Mutating a nanobody against a DUF86 domain-containing protein

The target was a DUF86 domain-containing protein, with this sequence: MYLDDILEAITKIQGYTEGMNMQSFSASSLVIDAVIRNIEVIGEAAKNLPEEIKEHHPEVPWSQIIGTRNKVVHQYFGVDLDIIWHTLQEELPIFYGQVKQIRSKFTG

The binder began as this nanobody: QVQLVESGGGSVQAGGSLRLSCAASGYTSSIHLVGWFRQAPGKEREGVAALFPSIDSTYYADSVKGRFTVSLDNAKNTVYLQMNSLKPEDTALYYCAALDPETLRRTGTGQFQYWGQGTQVTVSA

Every structure and binding change here was computed rather than measured, reflecting how a prediction judged each variant's interface.

The first design carried Gly35→Leu in CDR1 and Phe112→Val in CDR3, counting sequentially along the nanobody. The model suggested that these left affinity far lower than before. Gly35 had grazed target Leu30, Phe112 had rested against it, and now no reliable complex formed. Crowding Leu30 from one position or uncovering it from the other could explain that. The starting nanobody remained the current lead.

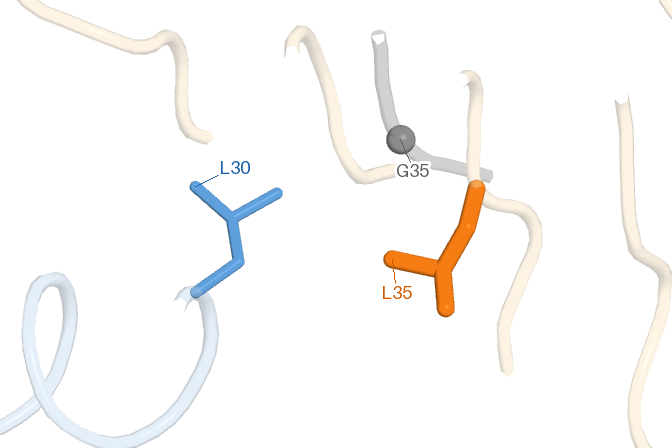
Gly35→Leu beside target Leu30, with the old side chain gray, the new one orange and the target blue. Each close-up shows one of several predicted models, with close polar atoms joined by dashes; the description keeps to bonds found in a majority of the models.

Predicted affinity following Ile55→Val in CDR2 turned out about unchanged. The shorter side chain kept target Tyr16 but let go of Gly15, while binder Ser57 picked up target Lys12. Isoleucine's extra carbon seemed dispensable, but the mutation was not kept.

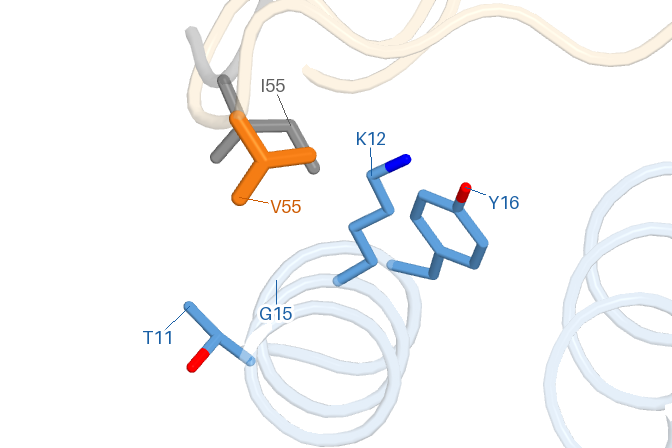
Ile55→Val with target Lys12, Gly15 and Tyr16.

The short version for Arg105→Lys with Thr109→Gly, both in CDR3: worse predicted binding. Position 105 had no lasting contact either way, and 109 still brushed target Ser24, but binder Leu104 lost target Gly19. Glycine may have loosened the binder's loop.

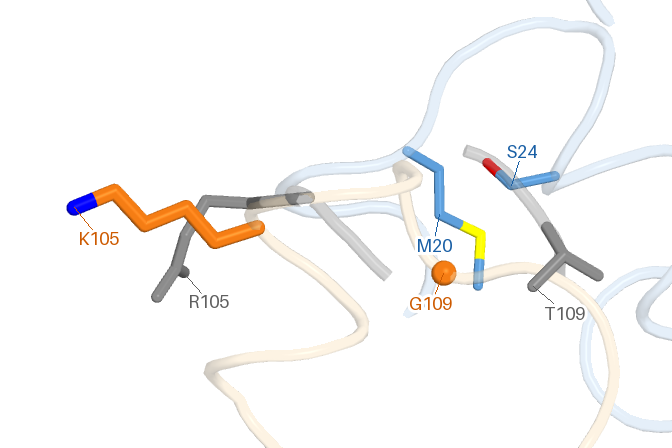
Arg105→Lys and Thr109→Gly with target Met20 and Ser24, the old binder laid onto the new pose.

The model suggested that Ile55→Met with Ser57→Gly left affinity much lower. Ile55 had lain against target Gly15 and Tyr16, and Ser57 had hydrogen-bonded to that tyrosine. The design found no convincing position on the target, perhaps because glycine has no hydroxyl to offer, though methionine could share the blame.

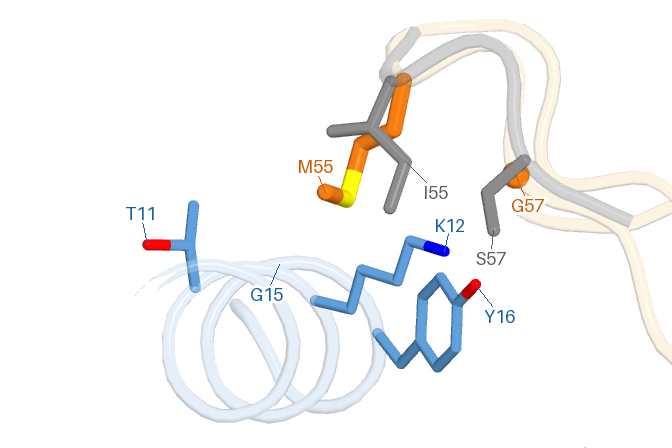
Ile55→Met and Ser57→Gly with target Lys12, Gly15 and Tyr16.

Computed affinity following Leu104→Ile and Thr109→Ser turned out higher, and this design became the current lead. Leucine had touched Gly19 and Met20 in a target loop, whereas isoleucine touched only Met20. Serine skimmed target Ser24 just as threonine had. These contacts did not explain the gain.

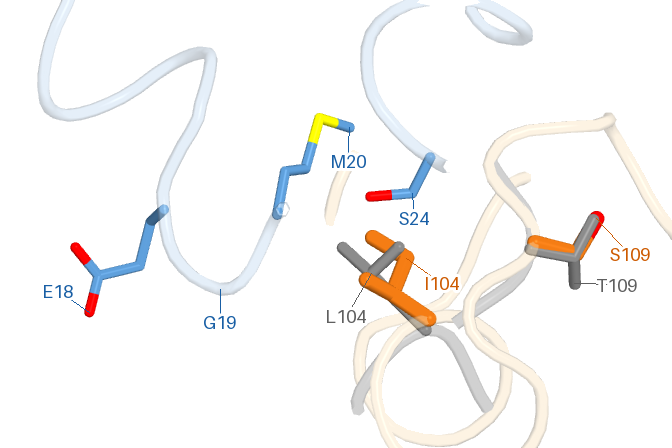
Leu104→Ile and Thr109→Ser with target Gly19, Met20 and Ser24.

For Ile55→Tyr with Gly110→Asp, the short version was far weaker predicted binding. Ile55 had fitted against the target helix at Gly15 and Tyr16, and the backbone of Gly110 had hydrogen-bonded to target Ser28. No dependable arrangement replaced these contacts. Either spot may have lacked room for a larger residue.

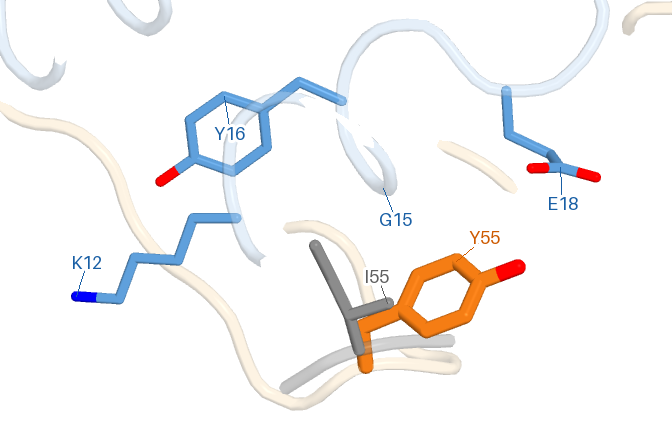
Ile55→Tyr laid onto the earlier pose, with target Gly15 and Tyr16.

According to the model, Pro101→Ser in CDR3 left affinity higher than before, so it joined the current lead. Neither residue made steady contact with the target. Proline's ring restricts the backbone, so one possible reading is that serine let the loop settle more comfortably.

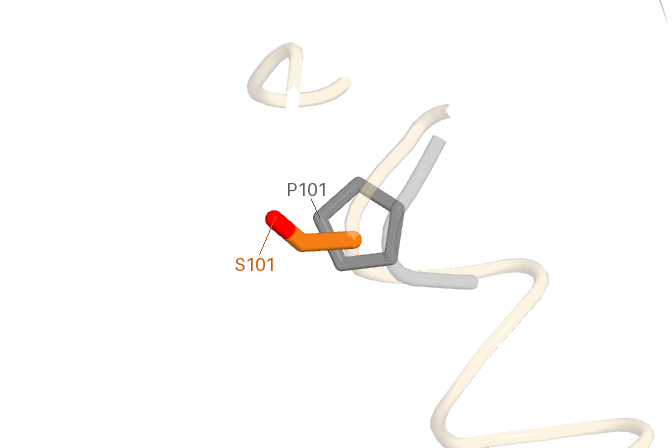
Pro101→Ser, with no target residue near enough to be drawn.

After His32→Phe in CDR1 and Ile104→Leu, modelled affinity came out lower. His32 had leaned on target Tyr16 and hydrogen-bonded to its backbone. Phenylalanine, whose ring cannot make that bond, lay against target Met20 instead, and binder Phe52 lost target Ala34. Position 104 kept its Met20 contact, making the histidine's loss the likelier cause.

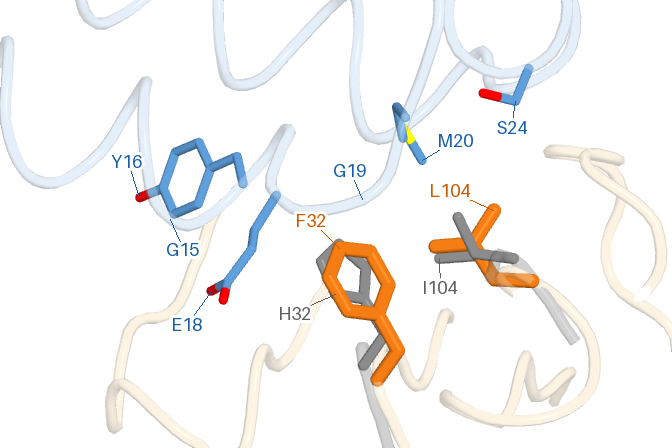
His32→Phe and Ile104→Leu with target Tyr16, Gly19 and Met20.

The short version for Leu33→Ile with Gly108→Ala: better expected binding. Both were carried into the current lead. Position 33 stayed at the fringe of target Leu30 and Val31, while alanine added a faint touch on target Gln23 to glycine's on Asn21 and Ser24. Its methyl group may have steadied CDR3, but neither mutation was tried alone.

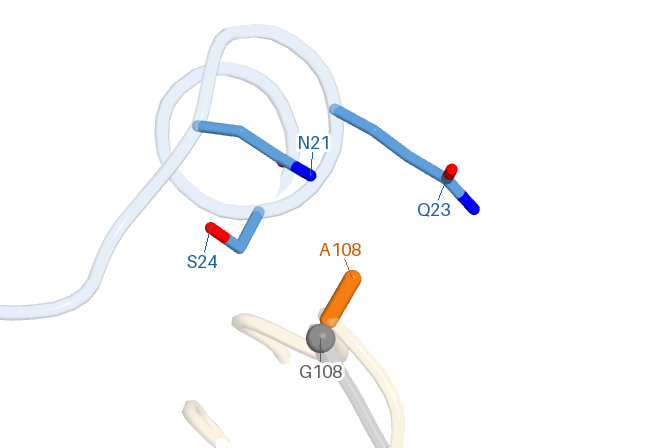
Gly108→Ala with target Asn21, Gln23 and Ser24.

The model indicated that His32→Leu with Tyr59→Leu left affinity far below the current lead's. His32 had bonded to the backbone of target Tyr16, and Tyr59 had stretched along a target helix over Leu30, Asp33, Ala34 and Arg37. Leucine offers neither a polar group nor a broad ring, which may be why no credible complex emerged.

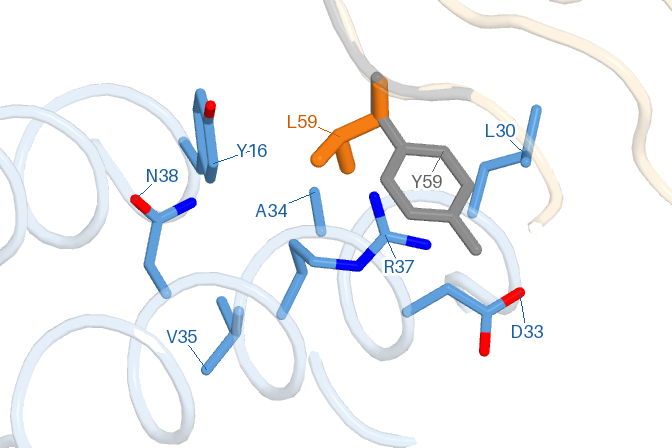
Tyr59→Leu laid onto the earlier pose, with target Leu30, Asp33, Ala34 and Arg37.

Predicted affinity following Ser57→Val and Gln111→Ile turned out much lower, and the binder's placement became uncertain. Gln111 had only grazed target Ala27, whereas Ser57 had hydrogen-bonded to target Tyr16. Trading that hydroxyl for a branched, nonpolar side chain was the more obvious suspect.

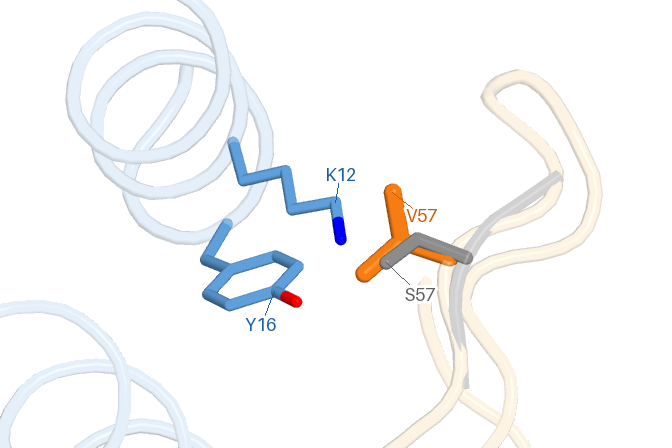
Ser57→Val laid onto the earlier pose, with target Lys12 and Tyr16.

In short, Leu99→Glu with Ala108→Ile meant far worse predicted binding, with no trustworthy complex to inspect. Leu99 had lightly touched target Ser28, as Ala108 had target Asn21, Gln23 and Ser24. Even such marginal positions might object to a partly buried charge or to extra bulk.

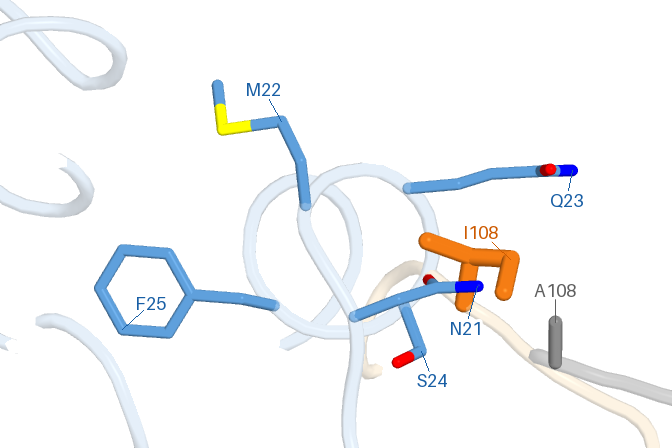
Ala108→Ile laid onto the earlier pose, with target Asn21, Gln23 and Ser24.

The model suggested that Tyr59→Arg with Gly110→Glu left affinity greatly reduced, and it could not place the binder reliably. Arginine would bring a positive charge to where tyrosine had lain against target Arg37. Glutamate might also obstruct the close approach that let Gly110 bond to target Ser28.

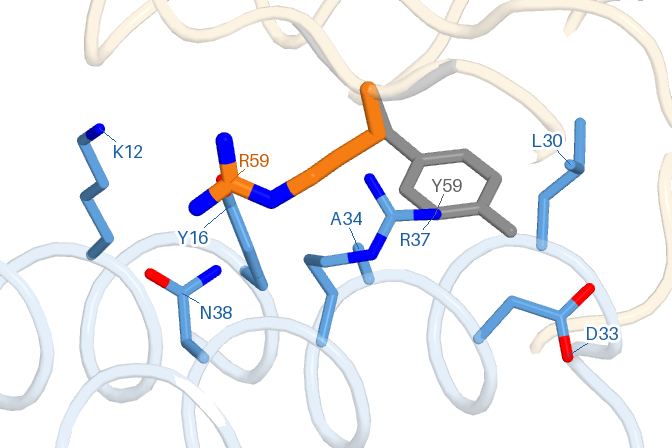
Tyr59→Arg laid onto the earlier pose, with target Leu30, Asp33, Ala34 and Arg37.

Computed affinity following Ile104→Gln turned out lower. In the current lead, isoleucine by now contacted both Gly19 and Met20 of the target. Glutamine kept Met20, lost Gly19 and gained a hydrogen bond to the backbone of target Glu18. Apparently that bond did not repay the lost nonpolar contact and the cost of stripping water from an amide.

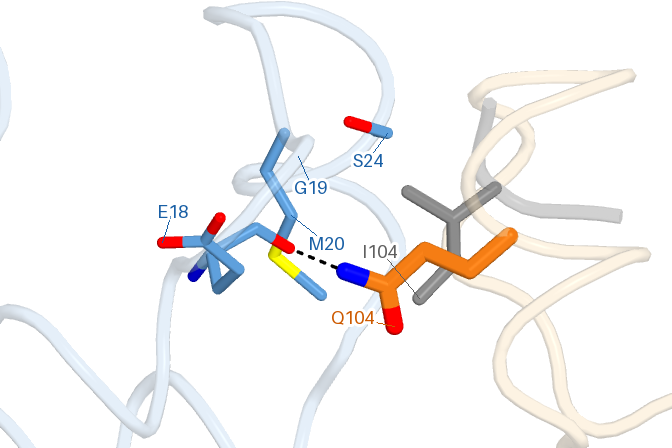
Ile104→Gln with target Glu18, Gly19 and Met20.

The short version for His32→Phe with Ser109→Thr: weaker modelled binding. Phenylalanine touched target Tyr16 and Met20 but lacked histidine's bond to the Tyr16 backbone, while position 109 still skimmed target Ser24. Both designs with Phe32 had now fallen behind, pointing toward that hydrogen bond, although threonine may have contributed here.

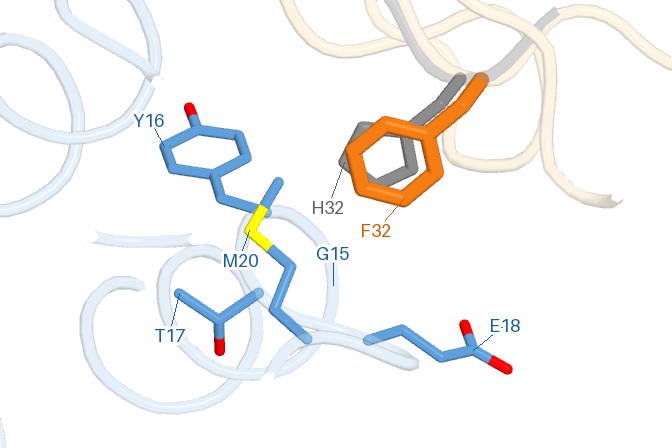
His32→Phe with target Tyr16 and Met20.

In the model, Ser57→Asp with Gly110→Met left affinity far lower than before. Aspartate preserved the hydrogen bond to target Tyr16 and added a salt bridge to target Lys12. Methionine, however, lost the backbone bond to target Ser28 and merely brushed Ser24, Ala27 and Ser28, while binder His32 stopped packing against Tyr16. Those losses seemed to outweigh an attractive new charge pair.

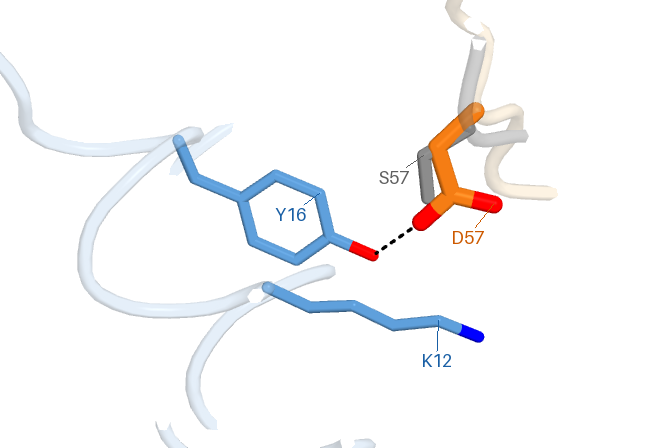
Ser57→Asp with target Lys12 and Tyr16.

Following Phe52→Leu and Ala108→Glu, expected affinity fell steeply, and no well-defined complex remained. Phe52 had spanned target Tyr16, Val31 and Ala34, a hydrophobic patch that leucine might underfill. Glutamate, like isoleucine before it, may also have been too large where Ala108 had approached target Asn21, Gln23 and Ser24.

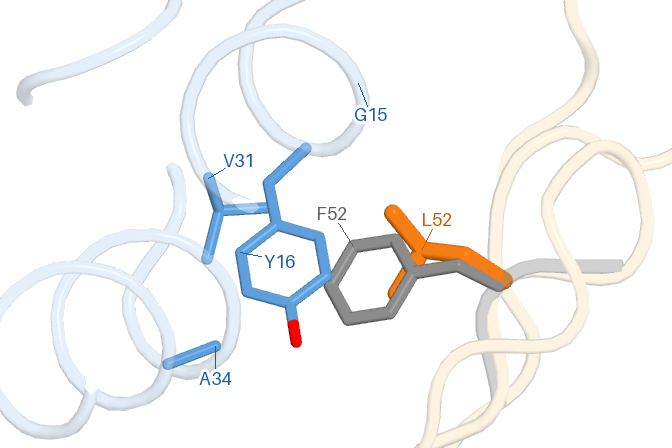
Phe52→Leu laid onto the earlier pose, with target Tyr16, Val31 and Ala34.

The short version for Leu99→Val with Phe112→Leu: much poorer predicted binding. Leu99 had just reached target Ser28, and Phe112 had covered target Leu30, but with both shortened the binder had no clear seat on the target. As with the earlier valine at 112, a smaller side chain may have left Leu30 exposed, though each loss of that ring came with a second mutation.

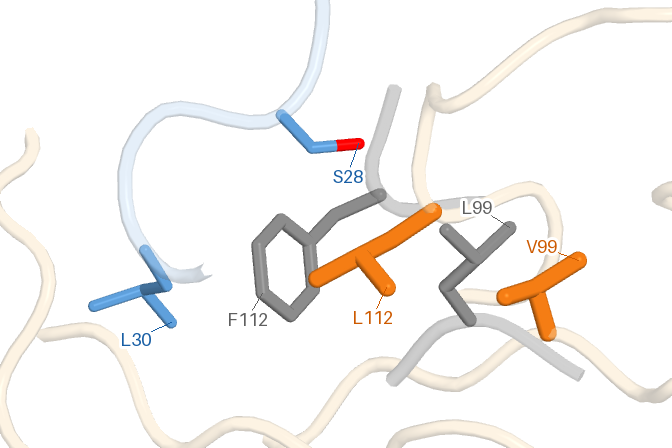
Leu99→Val and Phe112→Leu with target Ser28 and Leu30.

The model suggested that Ile104→Leu alone left affinity about where it was, so isoleucine stayed. Leucine covered the same target residues, Gly19 and Met20, although binder His32 lost its packing on target Tyr16. Either isomer seemed acceptable, hinting that Ser109 had mattered in the earlier paired gain, though the surrounding sequence had since changed.

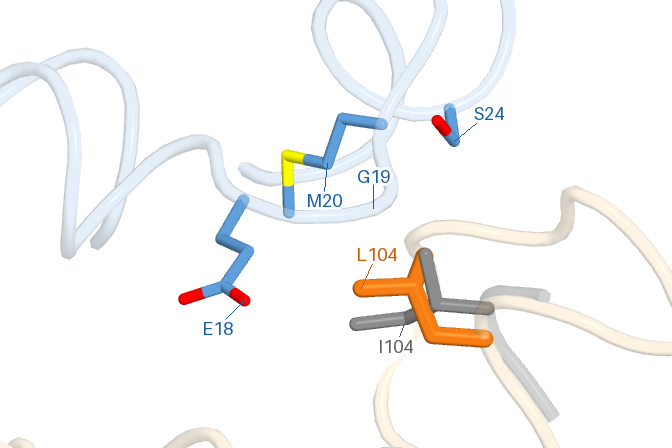
Ile104→Leu with target Gly19 and Met20.

The best design overall carried Leu33→Ile, Pro101→Ser, Leu104→Ile, Gly108→Ala and Thr109→Ser. It had a confidently modelled interface and far better predicted binding than the starting nanobody. Its sequence was: QVQLVESGGGSVQAGGSLRLSCAASGYTSSIHIVGWFRQAPGKEREGVAALFPSIDSTYYADSVKGRFTVSLDNAKNTVYLQMNSLKPEDTALYYCAALDSETIRRTASGQFQYWGQGTQVTVSA

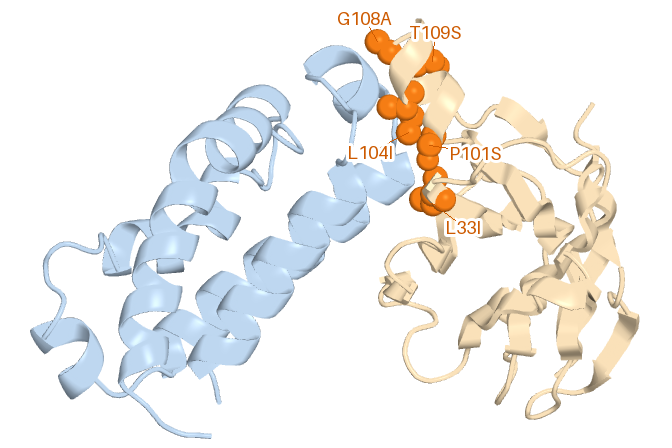
The whole final complex, with the target pale blue, the binder pale orange and the side chains that differ from the start as orange spheres.

What, then, did this target want from a binder? The predictions favored keeping the core contacts around target Tyr16 and Leu30. That meant aromatic rings at binder positions 52, 59 and 112, a hydrogen-bonding histidine at 32, serine at 57, and a compact hydrophobic residue such as isoleucine or valine at 55. They also favored glycine at 110, its backbone bonded to target Ser28, and isoleucine or leucine rather than glutamine at 104, against target Met20. Binder Phe37 and Ala50 against target Leu30, and binder Tyr60 and Asp62 bonded to target Arg37, also served the interface but were never varied.

The predictions argued against shrinking those aromatic rings, giving up the hydrogen bonds to target Tyr16, or putting large or charged residues at 108 and 110, with the caution that these lessons came from paired mutations. The predicted gains came from modest changes at and beyond the edge of the interface, mostly in CDR3, which left the main contacts as they had begun.